How can a small helical protein grip a surface where nonpolar side chains sit among charges, hydroxyls and exposed backbone? It must cover the greasy parts without stranding polar groups away from water. That is the problem posed by a mostly helical site on a STAS domain-containing protein from Streptomyces, approached here by a 91-residue minibinder.

Target sequence: MHSFPDHTFSLATSTDSAGDVSITITGDLDYDTSDELLATAERQLERRPAPRHLRLDCARLAGCDSAGLSILLMIRRRADVTGTRLHLDNRPAALERVLGITGTLAHFTDAPAPERPAPEQPAPGQP

Starting binder: PSEEAREQLEERASYFLYFIDGFKKFLKKRPGDKEHIEGMKELAVYFLKNYLKLADENGFPPEEIKEFFEELKKRAPEELKEIVEEVEREN

Structure prediction before any mutation:
């Protein structure tokens, strides 16, 4: 299944006043485009403080193959490390079908990211 | 098992065989991209467990399932074969 075989992939990032991040995905998420999404998500997750919510707006996602889906799982793992809850918003029917076939839908919709309390602080000023 | 359940199981089997081909392509083009490779291995576990869950819930013969896993082990590259074997042992 395909809609845009060309290079019409793009990402748009926005941050709200609470520091929550939304990344809007346009085009195909596949072998050729997955690195850009991963890098963009990682930059947001490395913010200090890390966002509480990272939303991937999938309304304009044209396609998602196995490489694309694996990158979504990687982003989910990275968000867990920072205590960020990942959301896949506005999922098109084709994405929902792939998530169902692979058994990953519940992983992205039901299981919240583990809470990460403030890191344990070492004694001030001393190693 | 119902005709609907068989269609669903065959669809999952077909997607996983297609996934193996995509995984081989990824390995050839980006053998050093260990994060993506690990992500695809994780996806393989989800696929296989989802396949086994459907087969169990619908009472598919264990020998049919075993035949599919033998086919997977023949087709899978070494990086996936260990995953296939591990999931098989757990079920």
């Amino acid at each position: 299944m395909h809609s845009f075989p060309d290079h019409t992939f793009s990402l748009a990032t926005s941050t709200d006043s609470a520091g929550d991040v939304s990344i809007t995905i346009t085009g195909d998420l596949d072998y050729d485009t997955s690195d850009e999404l991963l890098a963009t998500a990682e930059r947001q997750l490395e913010r200090r403080p890390a966002p509480r919510h990272l939303r991937l707006d999938c309304a304009r996602l044209a396609g998602c193959d196995s490489a694309g889906l694996s990158i979504l799982l990687m982003i989910r793992r990275r968000a867990d490390v920072t205590g960020t809850r990942l959301h896949l918003d506005n999922r098109p029917a084709a994405l929902e079908r792939v998530l169902g076939i692979t058994g990953t839908l519940a992983h992205f919709t039901d299981a919240p990211a583990p809470e990460r309390p403030a890191p344990e602080q070492p004694a001030p000023g001393q190693p | 098992p119902s005709e609907e359940a068989r269609e669903q199981l065959e669809e999952r089997a077909s997607y996983f065989l297609y996934f193996i081909d995509g995984f081989k392509k990824f390995l050839k083009k980006r053998p050093g991209d260990k994060e993506h490779i690990e992500g695809m291995k994780e996806l393989a576990v989800y696929f296989l467990k989802n396949y086994l869950k459907l087969a169990d819930e619908n009472g598919f013969p264990p020998e049919e399932i075993k035949e599919f896993f033998e086919e997977l082990k023949k087709r899978a590259p070494e990086e996936l074969k260990e995953i296939v074997e591990e999931v098989e042992r757990e079920n």

All structures and binding outcomes described here come from computational prediction rather than measurement. Each design makes one mutation in the incumbent, the best binder so far, and only mutations that improve the prediction are carried forward.

Problem 1. Binder E11, in the first helix, forms a salt bridge with target R97 and rests against I101. Identify the impact of E11W on predicted binding strength.

Solution. Predicted binding strength falls sharply, so E11 stays. The variant cannot be placed on the target with confidence, leaving its contacts unknown. Tryptophan cannot supply the negative charge, and its bulk may also be hard to accommodate.

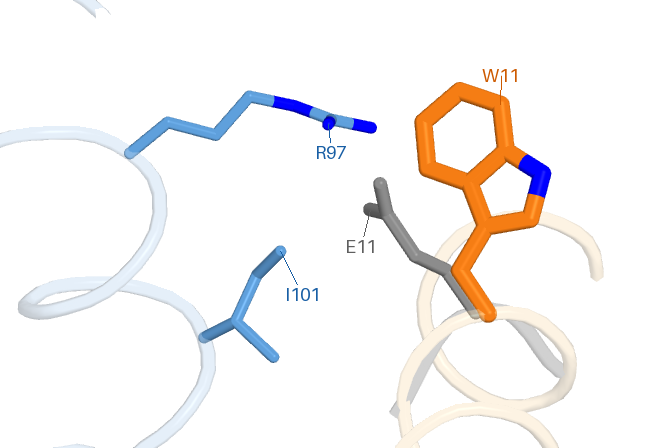
E11W is laid onto the earlier design's pose, with the old side chain gray, the new one orange, and target R97 and I101 blue. In every panel, a dashed line is a polar contact in that particular model; the text counts only contacts that most of the models share.

Problem 2. Binder Y46, in the second helix, lies against target L73, T104 and H107, hydrogen-bonding to the last. What is the verdict on Y46H?

Solution. Neutral, by prediction, and the incumbent stands. Histidine keeps the T104 and H107 contacts and the hydrogen bond but no longer reaches L73. The smaller ring seems an adequate substitute.

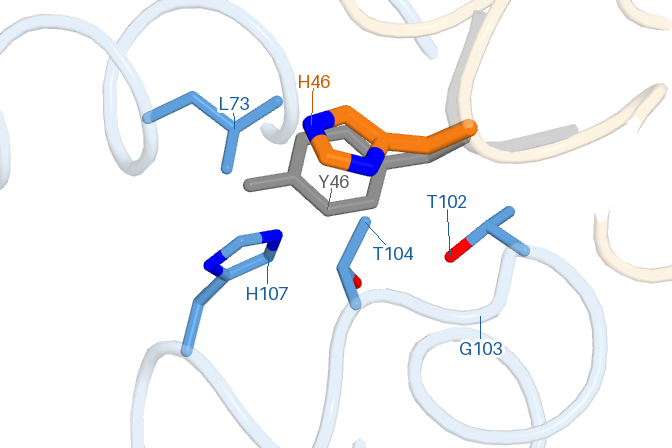
Y46H is shown with target L73, T104 and H107.

Problem 3. Binder H36, in the second helix, hydrogen-bonds to target D35 and touches I71 and M74. Would the binder bind better or worse after H36R?

Solution. Better, in the model, and this design becomes the incumbent. Arginine forms a salt bridge with target D35 and hydrogen-bonds to S34 and the backbone of A67, while staying against I71. Its long, positively charged side chain probably suits this cluster of oxygen atoms.

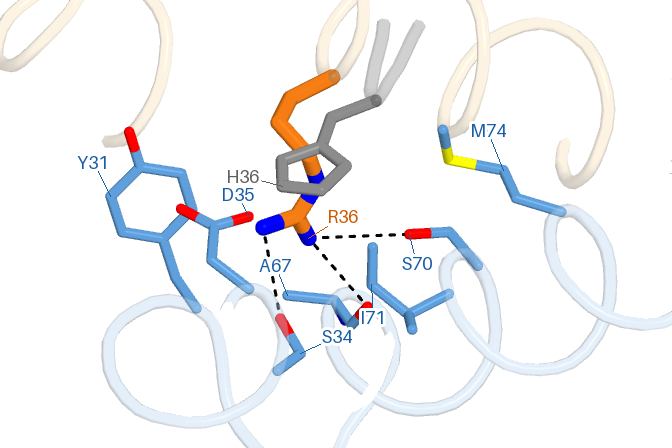
H36R is shown with target S34, D35, A67, I71 and M74.

Problem 4. Binder R12, in the first helix, leans on target I101. Will the target be bound less tightly after R12Y?

Solution. No, it is expected to be held about as tightly, and R12 remains. Tyrosine also rests on I101, so its ring may do the same job as the hydrocarbon stem of arginine.

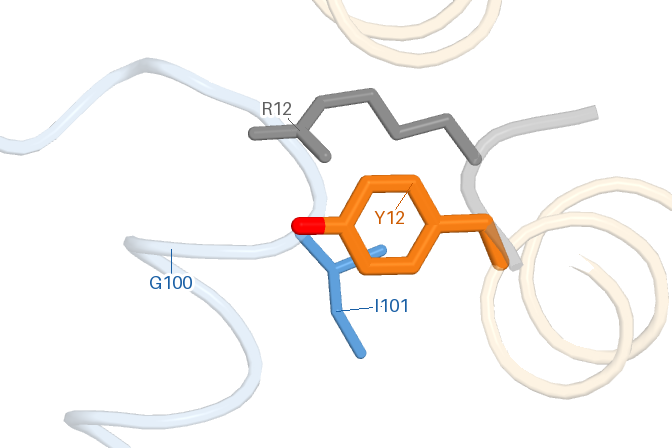
R12Y appears beside target G100 and I101.

Problem 5. Binder Y15, in the first helix, contacts target I101 and T102. True or false: relative to the incumbent, Y15L would favor binding.

Solution. False; it is predicted to disfavor binding strongly and is dropped. Leucine keeps I101 but loses T102, and a new contact between binder M40 and target A67 does not compensate. The reach and flat face of tyrosine may matter more than hydrophobicity alone.

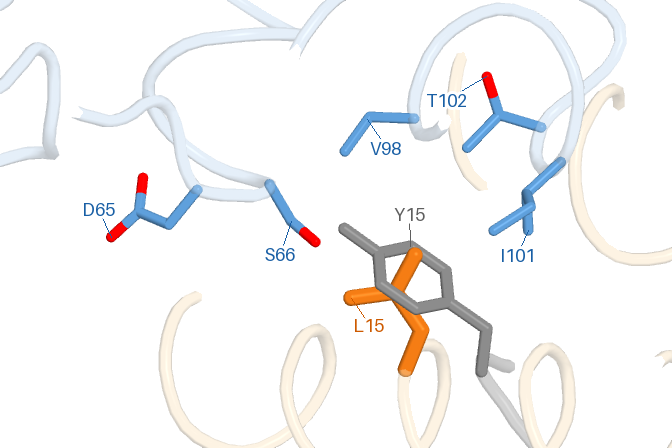
Y15L is shown with target S66, V98, I101 and T102.

Problem 6. Binder N50, in the second helix, hydrogen-bonds to the backbone of target I101 and sits against T102 and G103. Identify the impact of N50H on binding strength.

Solution. Computed binding strength decreases, so N50 stays. Histidine keeps the packing and bonds to the backbone of target G100 instead. Its rigid ring may fit this helix end less comfortably, though such similar contacts explain little.

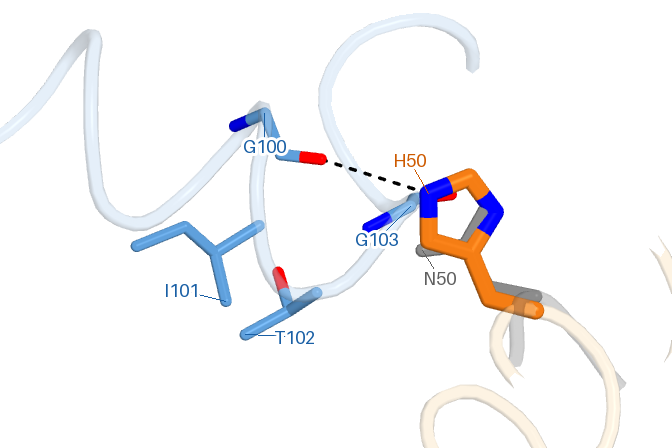
N50H appears beside target G100, I101, T102 and G103.

Problem 7. Binder Y46 still touches target L73, T104 and H107, with a hydrogen bond to H107. What is the verdict on Y46F?

Solution. Beneficial, by prediction, so F46 joins R36 in the incumbent. Phenylalanine keeps the same neighbors without the hydrogen bond, and binder E42 gains contact with target L73. A hydroxyl must shed water to enter an interface, and this one's bond may not have repaid that cost.

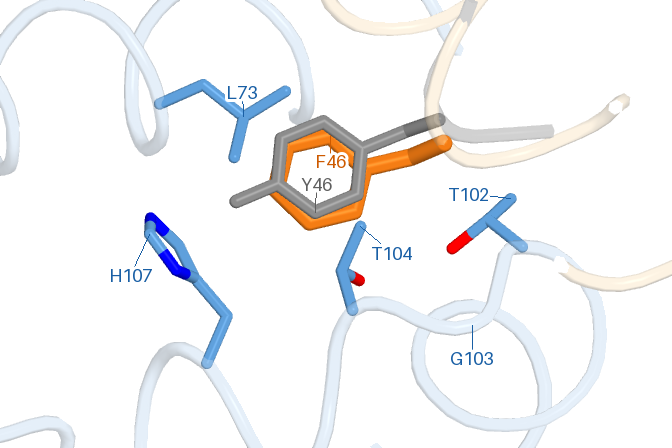
Y46F is shown with target L73, T104 and H107.

Problem 8. In the new incumbent, binder Y15 rests on target I101. Would the binder bind better or worse after Y15N?

Solution. Worse, according to the model, and Y15 is retained. Asparagine still touches I101, but a short polar amide probably covers that nonpolar side chain less well than an aromatic ring does.

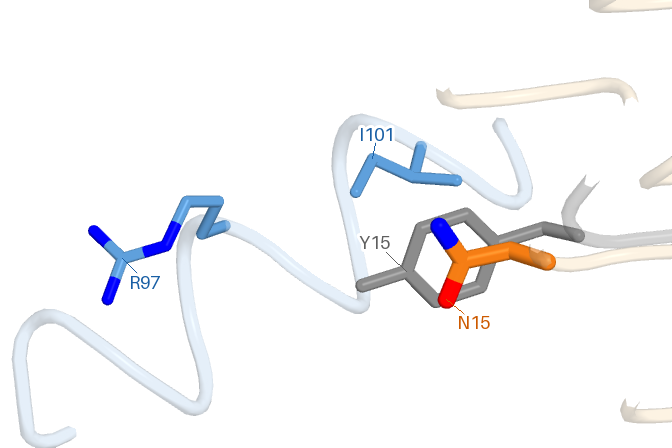
Y15N appears beside target R97 and I101.

Problem 9. Binder E35, in the second helix, touches target M74 and forms a salt bridge with R78, but lies near the like charge of target E42. Will the target be bound less tightly after E35D?

Solution. No, predicted binding is about equally tight, and the incumbent stands. The shorter aspartate only grazes M74 and loses both charge interactions, while binder Y15 gains contact with target V98. The lost attraction and the relieved repulsion may roughly cancel.

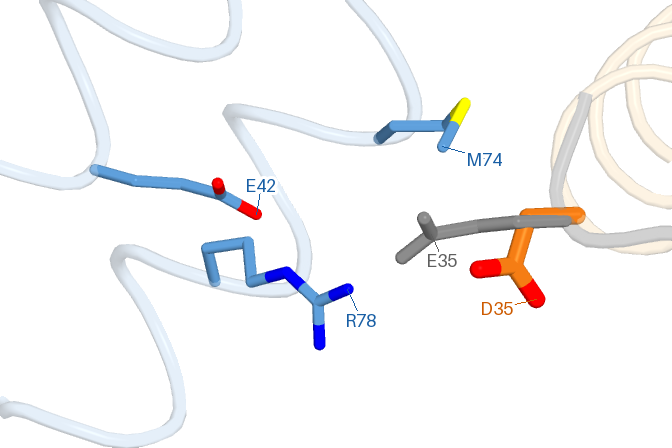
E35D is shown with target E42, M74 and R78.

Problem 10. Binder R36 now pairs with the charge of target D35, hydrogen-bonds to S34 and lies along I71 and M74. True or false: R36Y would favor binding over the incumbent.

Solution. False; it disfavors binding in the model, so R36 stays. Tyrosine touches target S34, D35 and I71 and hydrogen-bonds to the side chain and backbone of D35. These neutral bonds apparently do not make up for the lost salt bridge and M74 contact.

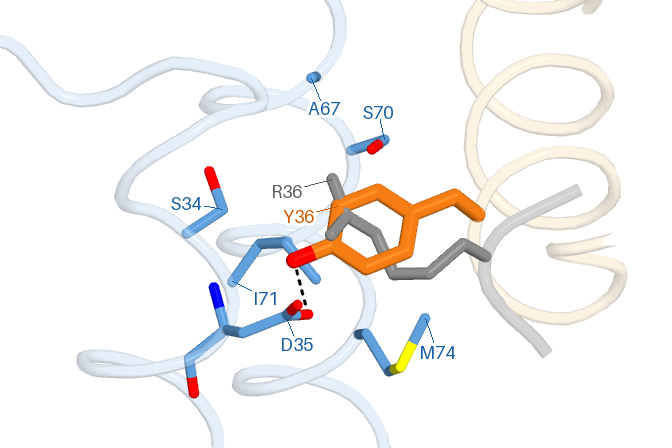
R36Y appears among target S34, D35, I71 and M74.

Problem 11. Binder F46 nestles against target L73, T104 and H107. Identify the impact of F46N on binding strength.

Solution. Predicted binding strength drops steeply, and F46 is kept. Asparagine merely brushes target T102, T104 and H107. Among other shifts, binder E42 loses target L73 and binder L43 loses target S66. Since tyrosine, histidine and phenylalanine all serve here, the patch likely needs a ring to fill it.

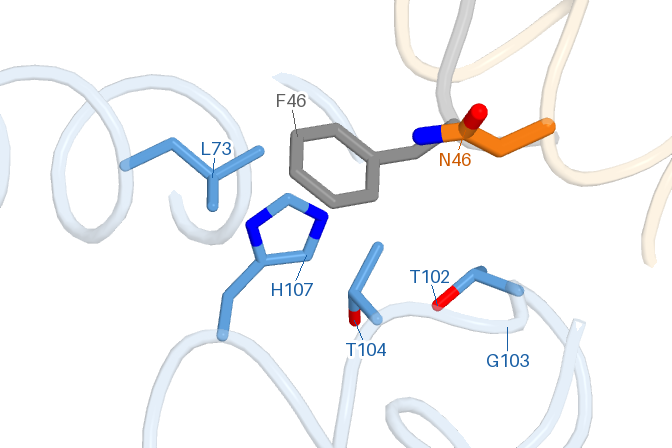
F46N is shown with target L73, T102, T104 and H107.

Problem 12. Binder E11 retains its salt bridge to target R97 and its contact with I101. What is the verdict on E11V?

Solution. Detrimental, as computed, so the incumbent stands. Valine still meets I101, and binder Y15 picks up target V98, but the salt bridge is gone. This suggests that nonpolar contact alone cannot replace the charge pair.

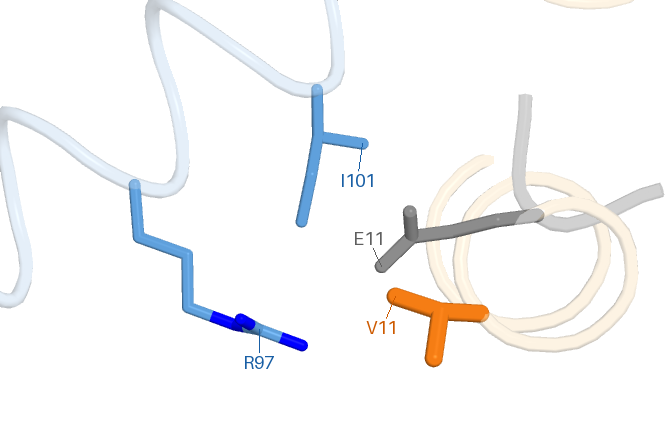
E11V appears beside target R97 and I101.

Problem 13. In this incumbent, binder R12 only skims target G100 and I101. Would the binder bind better or worse after R12L?

Solution. Much worse, by prediction, and the mutation is discarded. Leucine settles on I101 and binder Y15 gains target V98 and T102, while binder L43 loses T102. The packing may be redistributed unfavorably, but the contacts do not account for so large a loss.

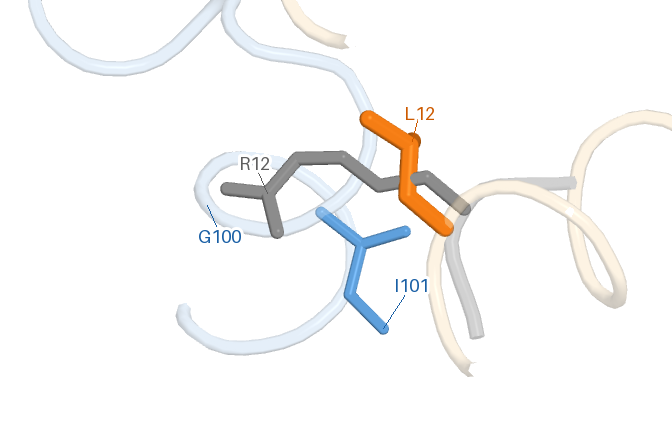
R12L is shown with target G100 and I101.

Problem 14. Binder E11 pairs with target R97 and lies against I101. Will the target be bound less tightly after E11H?

Solution. Yes, less tightly in the model, so E11 remains. Histidine makes no salt bridge and has only a glancing contact with I101. Like tryptophan and valine, it lacks a negative charge, which is probably their shared weakness.

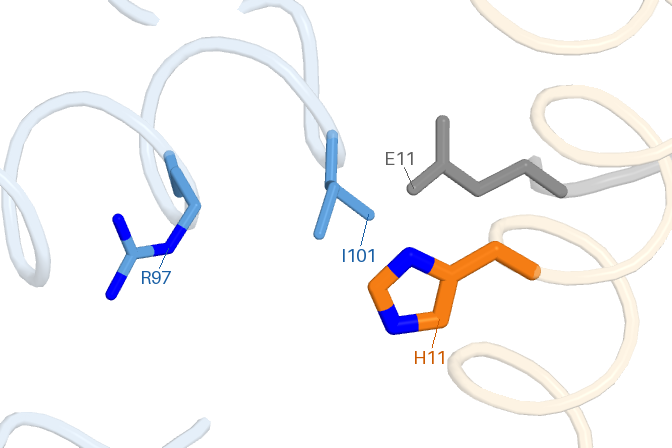
E11H appears beside target R97 and I101.

Problem 15. Binder R36 bonds to target S34 and D35 while touching I71 and M74. True or false: relative to the incumbent, R36M would favor binding.

Solution. False; it is expected to weaken binding and is not kept. Methionine contacts target A67 and I71 but makes none of the polar bonds. Length and flexibility seem insufficient without the charged tip.

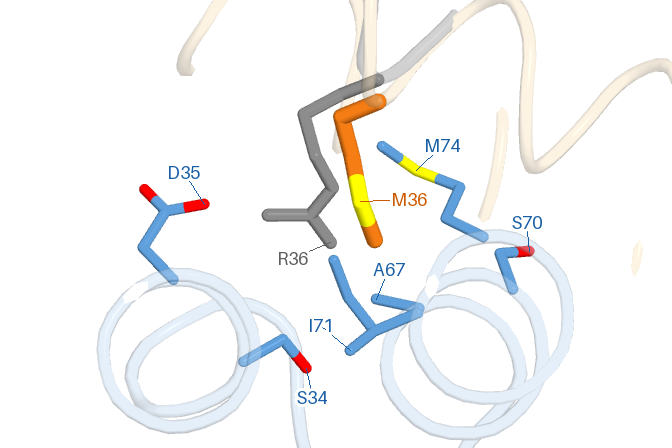
R36M is shown among target S34, D35, A67, I71 and M74.

Problem 16. Binder N50 now hydrogen-bonds to the backbone of target G100 and I101 and touches T102 and G103. Identify the impact of N50K on binding strength.

Solution. Modelled binding strength decreases greatly, and N50 stays. Lysine retains only G103. Binder L43 also loses target S66 and T102, although binder R12 gains target I101 and binder R36 bonds to target S70. A long, charged side chain may be hard to seat here and may unsettle nearby packing.

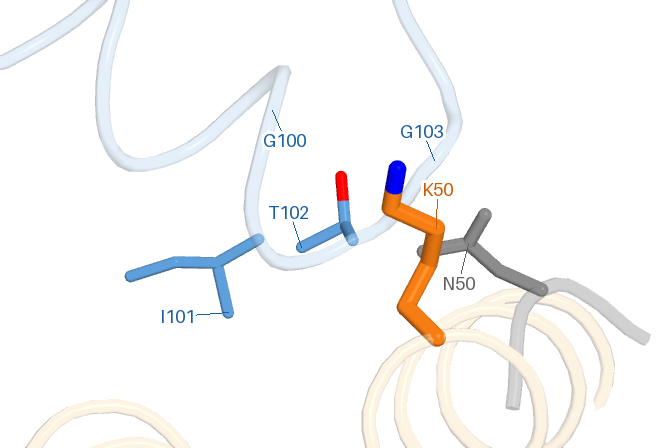
N50K appears beside target G100, I101, T102 and G103.

Problem 17. Binder F47, in the second helix, rests on target T102, and their backbones share a hydrogen bond. What is the verdict on F47A?

Solution. Beneficial, by prediction, so A47 joins R36 and F46 in the incumbent. Alanine keeps both interactions. Binder R12 gains target I101, binder Y15 gains target T102, and binder E35 is no longer close to target E42. The ring appears dispensable, and removing it may let the first helix settle closer.

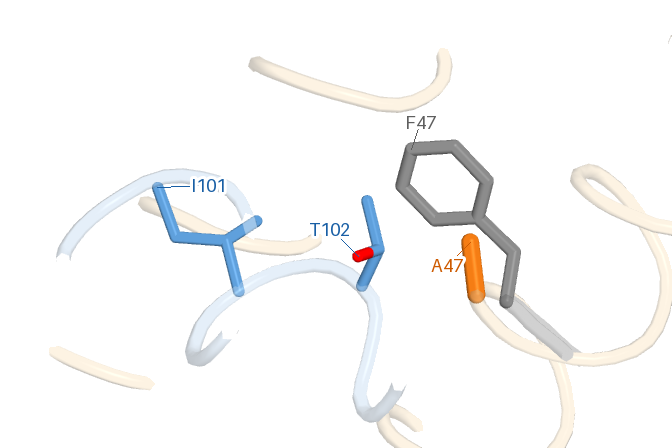
F47A is shown with target I101 and T102.

Problem 18. Binder G39, in the second helix, makes only faint contact with target S70, L73 and M74. Would the binder bind better or worse after G39A?

Solution. Neither; predicted binding is similar, and G39 remains. The added methyl group meets target S70 and M74. There seems to be room for it, but filling that room brings no clear gain.

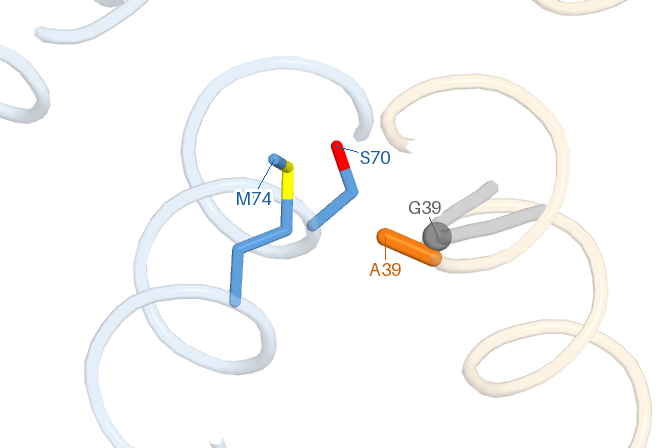
G39A appears beside target S70 and M74.

Problem 19. Binder N50 still bonds to the backbone of target G100 and I101 and contacts T102 and G103. Will the target be bound less tightly after N50M?

Solution. No, about equally tightly in the model, and the incumbent stands. Methionine keeps the packing without the hydrogen bonds, while binder R12 gains a bond to the backbone of target G100. That bond and a flexible, uncharged side chain may together compensate.

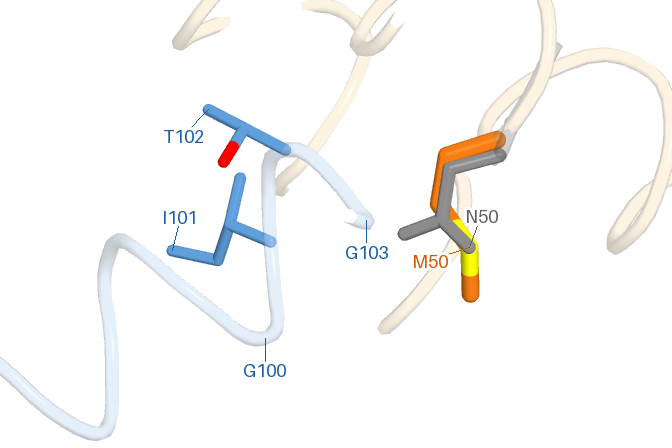
N50M is shown with target G100, I101, T102 and G103.

The best design overall carries H36R, Y46F and F47A. It is predicted to bind far better than the starting binder, and its interface is modelled with confidence.

Final binder: PSEEAREQLEERASYFLYFIDGFKKFLKKRPGDKERIEGMKELAVFALKNYLKLADENGFPPEEIKEFFEELKKRAPEELKEIVEEVEREN

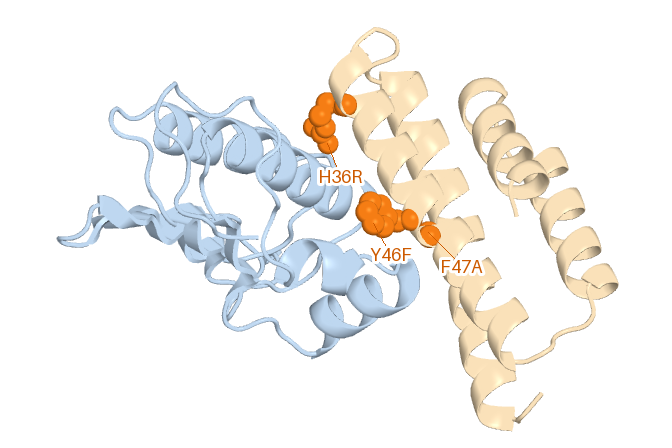
The whole final complex shows the target in pale blue and the binder in pale orange, with side chains that differ from the start as orange spheres.

What does this target want from a binder? The predictions favor complementary charges: glutamate at binder position 11 for target R97, and arginine at 36 for target D35 and S34. They also favor rings at binder positions 15 and 46, with tyrosine against target I101 and T102, and phenylalanine against target L73, T104 and H107. At binder position 47, small alanine is preferred to phenylalanine. Position 50 accepts asparagine or methionine, while R12Y, E35D and G39A make little difference.

The rest of the modelled interface is untested by mutation. Binder F19, M40 and L43 gather around target S66, binder F26, K29 and R30 cover target Y31, and binder R30 and E42 pair with target D35 and R77, respectively.

The predictions argue against removing the binder's charges at 11 and 36, giving up the rings at 15 and 46, placing leucine at 12, or putting histidine or especially lysine at 50.